# Editing a nanobody against a RidA family protein

The target was a RidA family protein from unclassified Rhodospirillaceae.

Target sequence: MARIAYRGAEFDRSLCLRTDAGCAEGRRLTSERNRAIERRQLASDYQKSRSYAPAVVTEGGHIVWLAGILAPMDEHGESLANNFAGQVRCVFRKMARQLEEAGATLGDVVTMTAFITEVSDNTAFVELRKEFFDEEHYPASTLVTVKALNNPDALVEITATAVTA

Starting nanobody (both chains are numbered sequentially): QVQLQESGGGLVQAGGSLRLSCAASGQTDSIGRMGWFRQAPGKEREFVALITIETGSPYYADSVQGRFTISRDNAETTVYLQMNSLKPEDTAVYYCAAELESSGGDSDEIDYWGQGTQVTVSS

In silico complex, binder last:
């Protein structure tokens, strides 16, 4: 256990014909494989009070592109119709599970776009998001109210991008 | 429309305390958060504290954390800023601020401002 070795991060031998691009992190089984990427949020205290950063700067790592996530029903198949807070929490739980499959966490989210259907839910969304992100890892964000989402019971939909090691 | 009226500013010695009040009138049920910004001479207006009206959840600038406390009345139309352990660098005009529930997440602008009240902390 002297060090955490890469397992399965070995280069795909079929990719080595492209020397510069295909084998970057996987070629090295030595010192740098557990290093976190550089990530820096650019946010004032006021902006963090709204659970977002105007900008997030990253260098290195792999990009995870998430499709839109909504939750008109919870994980048990129970309806979340008319339950904005329940849907927001369930969307973030689904997002975390999807990110885990890619080796990432919610703290790796760099940017999101959140679509809601009622402008009066604006403050509630901002407060609920604080349950899932800490102040050092708020993402960039657009929060917009739309006329409708493609599921009539959906009150929120979020798409996001993460960057992870 | 929302109107904001501050009171409670004044002169105080360093280490002292002062309490500011801000009463909101008009369409107050549209307000999501209320609180305070401040502006010292020759500087930009800076965030001090906000409270979410529905929940009472406060948020503070790092420079005032632990010294200032924001609160609201039971009617949810007046907010207070209790300022303890005041320092000369707290000297500024303090502005009440209100965010509407409809403000977007990418907006940096407060929807309504009060007229300001002067706080002067002498050394």
């Amino acid at each position: 256990m002297a060090r955490i070795a890469y397992r399965g991060a070995e280069f795909d031998r079929s990719l080595c014909l492209r020397t510069d691009a295909g084998c970057a992190e996987g070629r090295r089984l030595t010192s740098e494989r557990n290093r976190a990427i550089e990530r820096r949020q650019l946010a004032s205290d006021y902006q963090k009070s709204r659970s977002y950063a105007p900008a997030v700067v990253t260098e290195g790592g792999h990009i995870v592109w998430l499709a839109g996530i909504l939750a008109p029903m919870d994980e048990h198949g129970e309806s979340l119709a008319n339950n904005f807070a329940g849907q927001v929490r369930c969307v973030f739980r689904k997002m975390a599970r999807q990110l885990e499959e890619a080796g990432a966490t919610l703290g790796d989210v760099v940017t999101m776009t959140a679509f809601i259907t009622e402008v009066s839910d604006n403050t509630a969304f901002v407060e609920l998001r604080k349950e899932f992100f800490d102040e050092e890892h708020y993402p960039a964000s657009t929060l917009v109210t739309v006329k409708a989402l493609n599921n009539p019971d959906a009150l929120v939909e979020i798409t996001a991008t993460a960057v992870t090691a | 429309q929302v109107q904001l009226q501050e009171s409670g500013g004044g002169l105080v010695q360093a280490g002292g305390s002062l309490r500011l009040s801000c009463a909101a009138s008009g369409q107050t049920d549209s307000i999501g958060r209320m609180g305070w910004f401040r502006q010292a001479p020759g500087k930009e207006r800076e965030f001090v504290a906000l409270i979410t009206i529905e929940t009472g959840s406060p948020y503070y600038a790092d420079s005032v954390q632990g010294r200032f406390t924001i609160s609201r009345d039971n009617a949810e139309t007046t907010v207070y800023l209790q300022m303890n352990s005041l320092k000369p660098e707290d000297t500024a005009v303090y502005y009440c601020a209100a965010e509407l529930e409809s403000s977007g997440g990418d907006s940096d602008e407060i929807d309504y401002w009060g007229q300001g009240t002067q706080v002067t902390v002498s050394s």

All structures and changes in binding described here were computed, not measured.

## Y59R and I110L

The first mutant carried Y59R and I110L, and modelled binding dropped sharply. In the starting design, the binder's Y59 in CDR2 lay against target K48, S49 and E135 and hydrogen-bonded to E135, while I110 in CDR3 rested on target Y46. The mutant could not be placed reliably, so neither edit could be blamed individually.

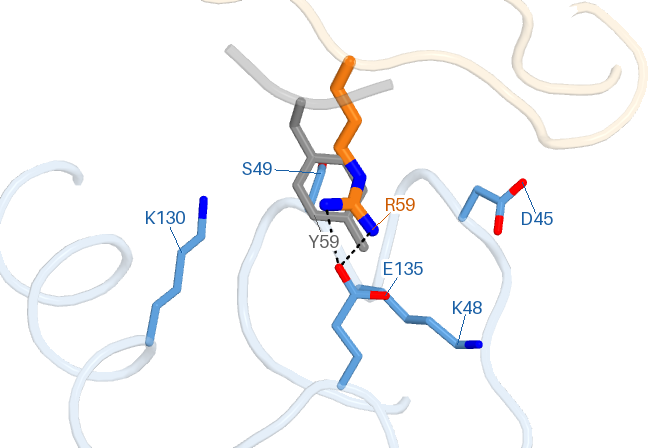
Y59R near target K48, S49 and E135, with the old side chain gray, the new one orange and target residues blue. Each close-up shows one of several predicted models, with close polar atoms joined by dashes; the description keeps to bonds found in a majority of the models.

## E101K

With E101K, predicted affinity improved over the starting design. This CDR3 glutamate had made a backbone hydrogen bond to target N122, whereas the lysine leaned on target S120 instead. The new packing or the reversed charge may have outweighed the lost bond. This became the best design so far.

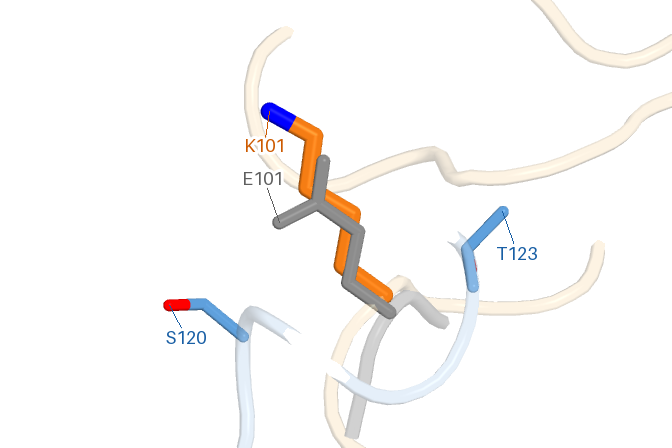
E101K with target S120 and T123.

## Y59N, E99Q, S102I and E109I

Checked in silico, Y59N, E99Q, S102I and E109I together looked like a major downgrade. No dependable pose emerged. Besides removing the binder's ring at 59, the edits altered CDR3, where E99 had hydrogen-bonded to target Y46 and formed a salt bridge with R50, which neutral glutamine cannot do. Binder S102 had touched target V119 and bonded to N122 through its backbone, while E109 only grazed Y46. Any of these changes could have contributed.

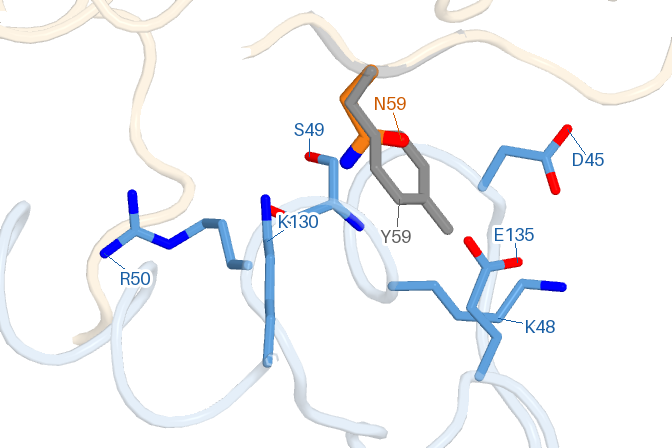
Y59N, laid onto the earlier design's pose, near target K48, S49 and E135.

## G104P

G104P was predicted to be unfavorable for binding. The backbone at this CDR3 position hydrogen-bonded to target R50 both before and after, so the contacts did not explain the loss. Proline may have restricted a loop that benefited from glycine's freedom.

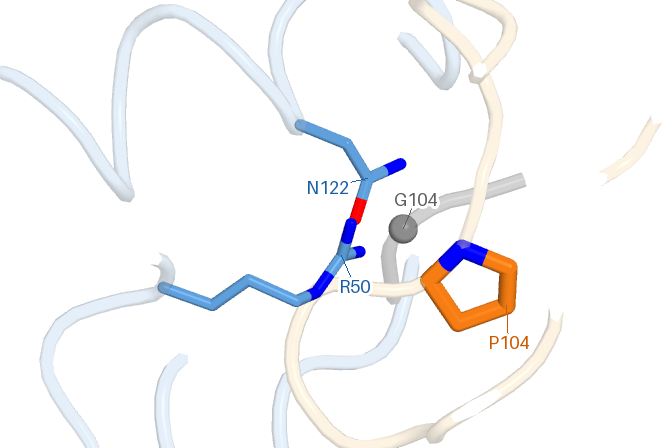
G104P with target R50 and N122.

## S102G

In modelled binding, the S102G mutant was severely impaired. The binder's serine had sat against target V119, its backbone bonded to N122, and with glycine there was no trustworthy pose. Removing even this small side chain probably cost packing and loosened CDR3.

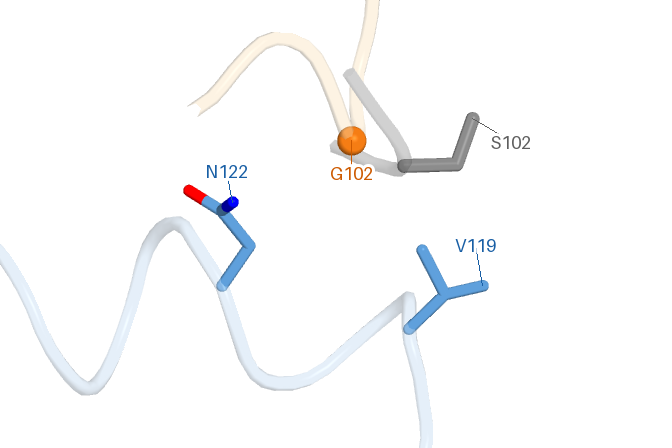
S102G with target V119 and N122.

## Y59F and S107A

When Y59F and S107A were tried together, predicted binding fell. The binder's F59 still covered target K48, S49 and E135, but had no hydroxyl to bond to E135. In CDR3, S107 had brushed target R50, and alanine made no lasting contact. Either small loss might have mattered.

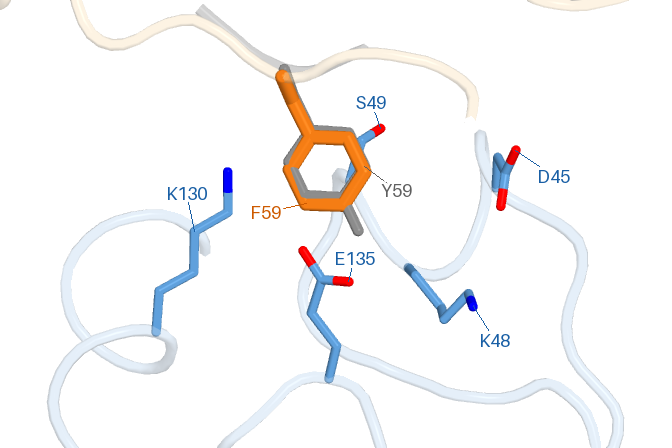
Y59F with target K48, S49 and E135.

## G32Q

G32Q left computed affinity greatly diminished against the best design so far. This CDR1 glycine only skimmed target T123, and the mutant had no convincing pose. Glutamine may have lacked room, or disturbed the neighboring binder R33, which hydrogen-bonded to target S49.

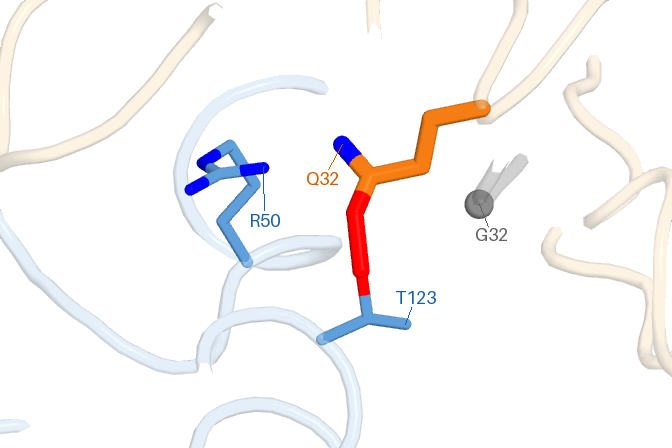
G32Q with target R50 and T123.

## L50F and Y59F

In the model, L50F with Y59F looked like an upgrade. Binder L50 in CDR2 had packed against target Y46, yet the larger phenylalanine hardly reached it. F59 again kept its packing without the bond to target E135.

The gains appeared in CDR3, where binder D106 acquired a salt bridge to target R129 and a hydrogen bond to S141, while G104 lost its backbone bond to R50. This suggested that the loop had settled differently, though neither edit was tested alone. Both were carried forward.

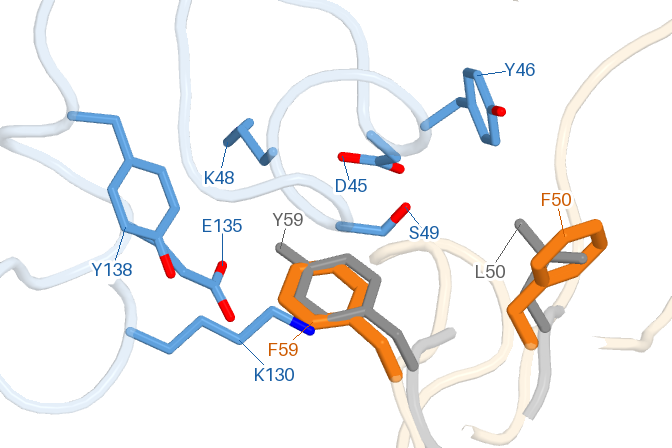
L50F and Y59F with target Y46, K48, S49 and E135.

## T52V and D108S

T52V with D108S was strongly unfavorable for predicted binding. In the binder's CDR2, valine kept threonine's packing on target E127 but could not hydrogen-bond to it. In CDR3, D108 had lain against target Y46 and Q47 and bonded to Q47. Serine stayed on Y46 but touched and bonded to R50 instead, and binder F50 moved closer to Y46. The lost polar contacts may have hurt, but did not obviously account for so large a fall.

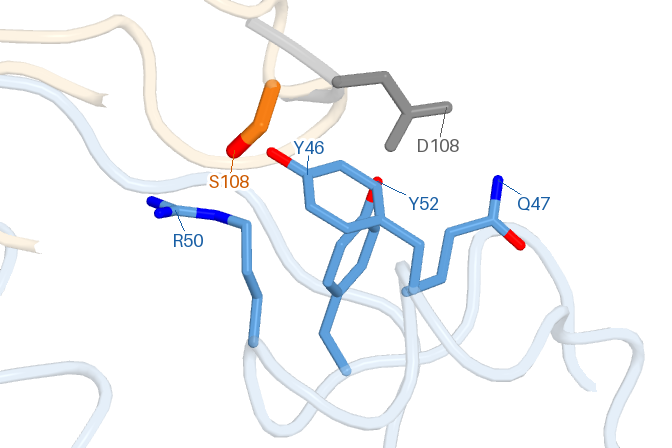
D108S with target Y46, Q47 and R50.

## F50Y, S57L, G104L and D108G

As for binding, the mutant with F50Y, S57L, G104L and D108G was predicted to be badly impaired. The binder's F50, S57 and G104 had made only glancing contact with target Y46, E127 and R50, respectively, and each grew larger. D108G removed the side chain that bonded to target Q47. With the pose unresolved, crowding and altered loop shape both remained plausible causes.

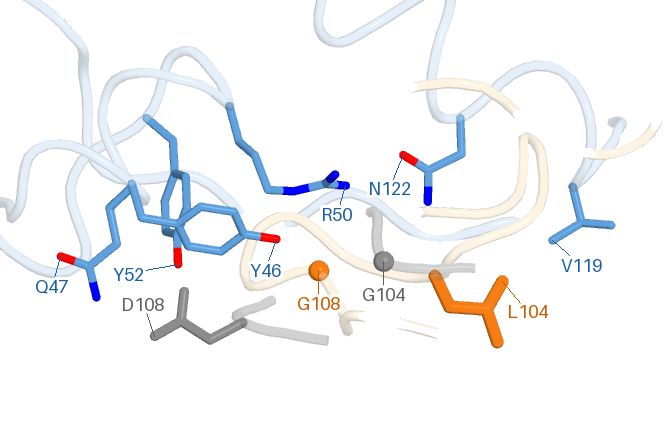
D108G and G104L with target Y46, Q47, R50 and N122.

## D29S, T52V, D108S and E109Y

The next mutant combined D29S, T52V, D108S and E109Y, and binding rose, according to the model. Binder V52 again met target E127 without a hydrogen bond. S108 gave up aspartate's bond to target Q47, rested on R50 and bonded to Y46 through its backbone. Position 29 in CDR1 made no persistent contact before or after, and 109 remained at the fringe of target Y46.

Since T52V and D108S had fared so poorly as a pair, the rescue lay with D29S, E109Y or both, although their own contacts did not explain it. Each removed a negative charge, which may have altered the electrostatics or the loops' shape. All four edits joined the best design so far.

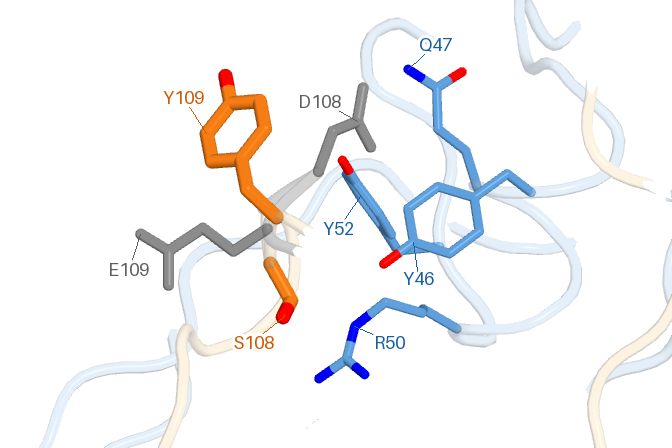
D108S and E109Y with target Y46, Q47 and R50.

## I53R and S57A

With I53R and S57A, predicted affinity diminished. Neither CDR2 position changed its contacts: 53 stayed clear of the target, and 57 just grazed target E127. In CDR3, however, binder G105 lost its backbone bond to target R50, and D106 lost its salt bridge to R129 and hydrogen bond to S141. The harm therefore seemed indirect.

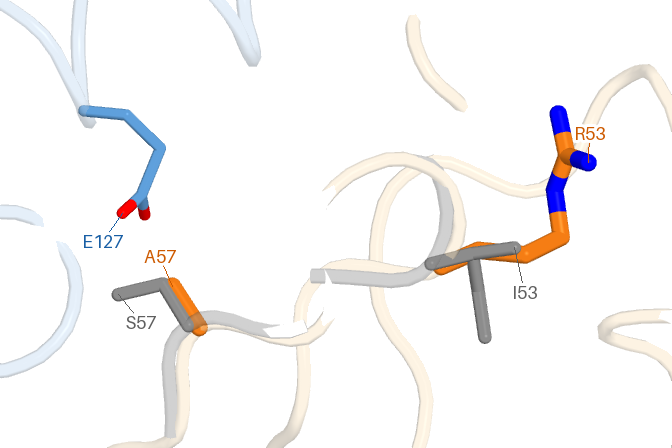
I53R and S57A with target E127.

## D106T and S107R

Computationally, D106T with S107R looked like a steep downgrade. Binder D106 had paired with target R129, hydrogen-bonded to S141 and the backbone of L143, and packed on Y52 and S141. Threonine kept only the packing on S141 and a backbone bond to target Y52. Binder R107 just reached target R50, where serine had brushed Y52, and S108 slipped off R50. Losing the carboxylate was the likeliest cause, though arginine beside a like charge may have added to it.

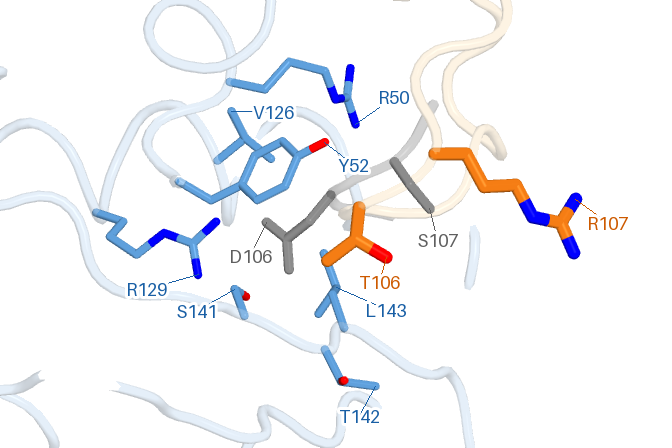
D106T and S107R with target R50, Y52, R129, S141 and L143.

## V52L and F59D

V52L with F59D was modelled as highly unfavorable for binding. The complex had no reliable arrangement. Leucine enlarged the binder residue that met target E127, while aspartate replaced the ring lying on target K48, S49 and E135 and would have put a negative charge near E135. Both were plausible liabilities.

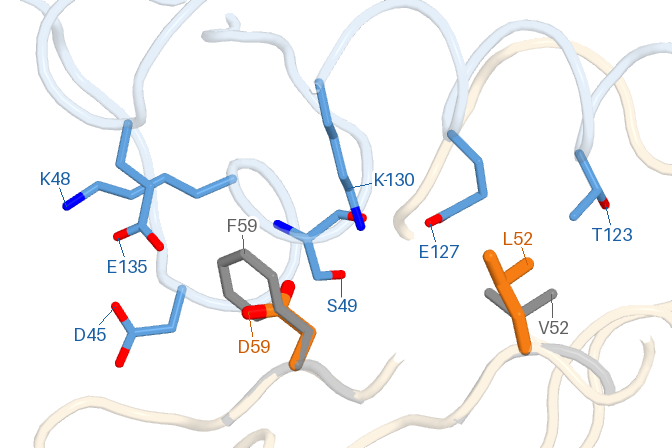
V52L and F59D, laid onto the earlier design's pose, with target K48, S49, E127 and E135.

## G105N and S108Q

Predicted binding was much weaker with G105N and S108Q. Binder N105 kept the backbone bond to target R50 and added packing on L143, and S103 regained a backbone bond to target N122. Binder Q108 touched target Y46 but lost serine's backbone bond to it and the packing on R50. The added contacts did not compensate, perhaps because the larger residues strained CDR3.

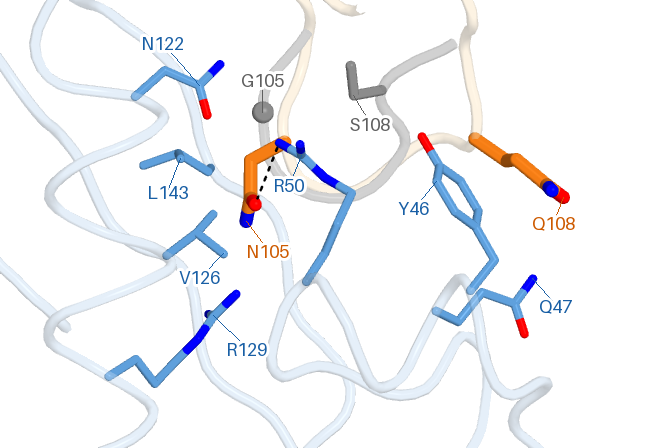
G105N and S108Q with target Y46, R50, N122 and L143.

## F59Y and S102G

Trying F59Y with S102G lowered modelled binding. The binder's tyrosine restored the hydrogen bond to target E135, while glycine nearly lost touch with target V119. Given its earlier result alone, S102G was the likelier culprit, although the penalty was milder here.

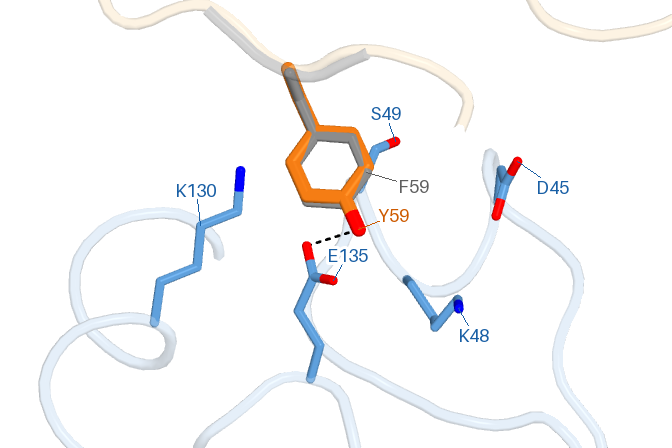
F59Y with target K48, S49 and E135.

## The final design

The best design overall carried D29S, L50F, T52V, Y59F, E101K, D108S and E109Y. Its interface was modelled with confidence, and it was predicted to bind far better than the starting nanobody.

Final sequence: QVQLQESGGGLVQAGGSLRLSCAASGQTSSIGRMGWFRQAPGKEREFVAFIVIETGSPFYADSVQGRFTISRDNAETTVYLQMNSLKPEDTAVYYCAAELKSSGGDSSYIDYWGQGTQVTVSS

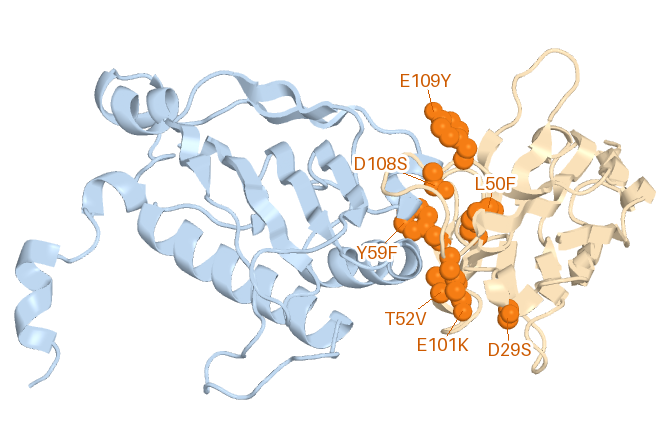
The final complex, with the target pale blue, the binder pale orange and side chains that differ from the start as orange spheres.

## What the predictions favor

The predictions favored a binder that surrounded the target's helical stretch from D45 to R50. Binder F37, F47 and I110 supplied hydrophobic packing around target Y46, E99 bonded to Y46 and paired with R50, and R33 bonded to S49. None of these was edited alone, so their importance rested on the modelled contacts.

At binder position 59, an aromatic ring across target K48, S49 and E135 was preferred, with the hydroxyl dispensable in at least one setting. Every mutant with arginine, asparagine or aspartate there lost its pose, though always alongside other edits. Valine at binder 52 could serve against target E127, depending on the accompanying edits.

In CDR3, the models favored lysine over glutamate at 101, serine at 102 against target V119, and aspartate at 106 reaching target R129, S141 and L143. Serine worked at 108 once D29S and E109Y were present. The changes to avoid were glycine at binder 102, loss of the carboxylate at 106, and replacement of the glycines at 32, 104 and 105, with the evidence at 105 and 106 coming only from paired edits.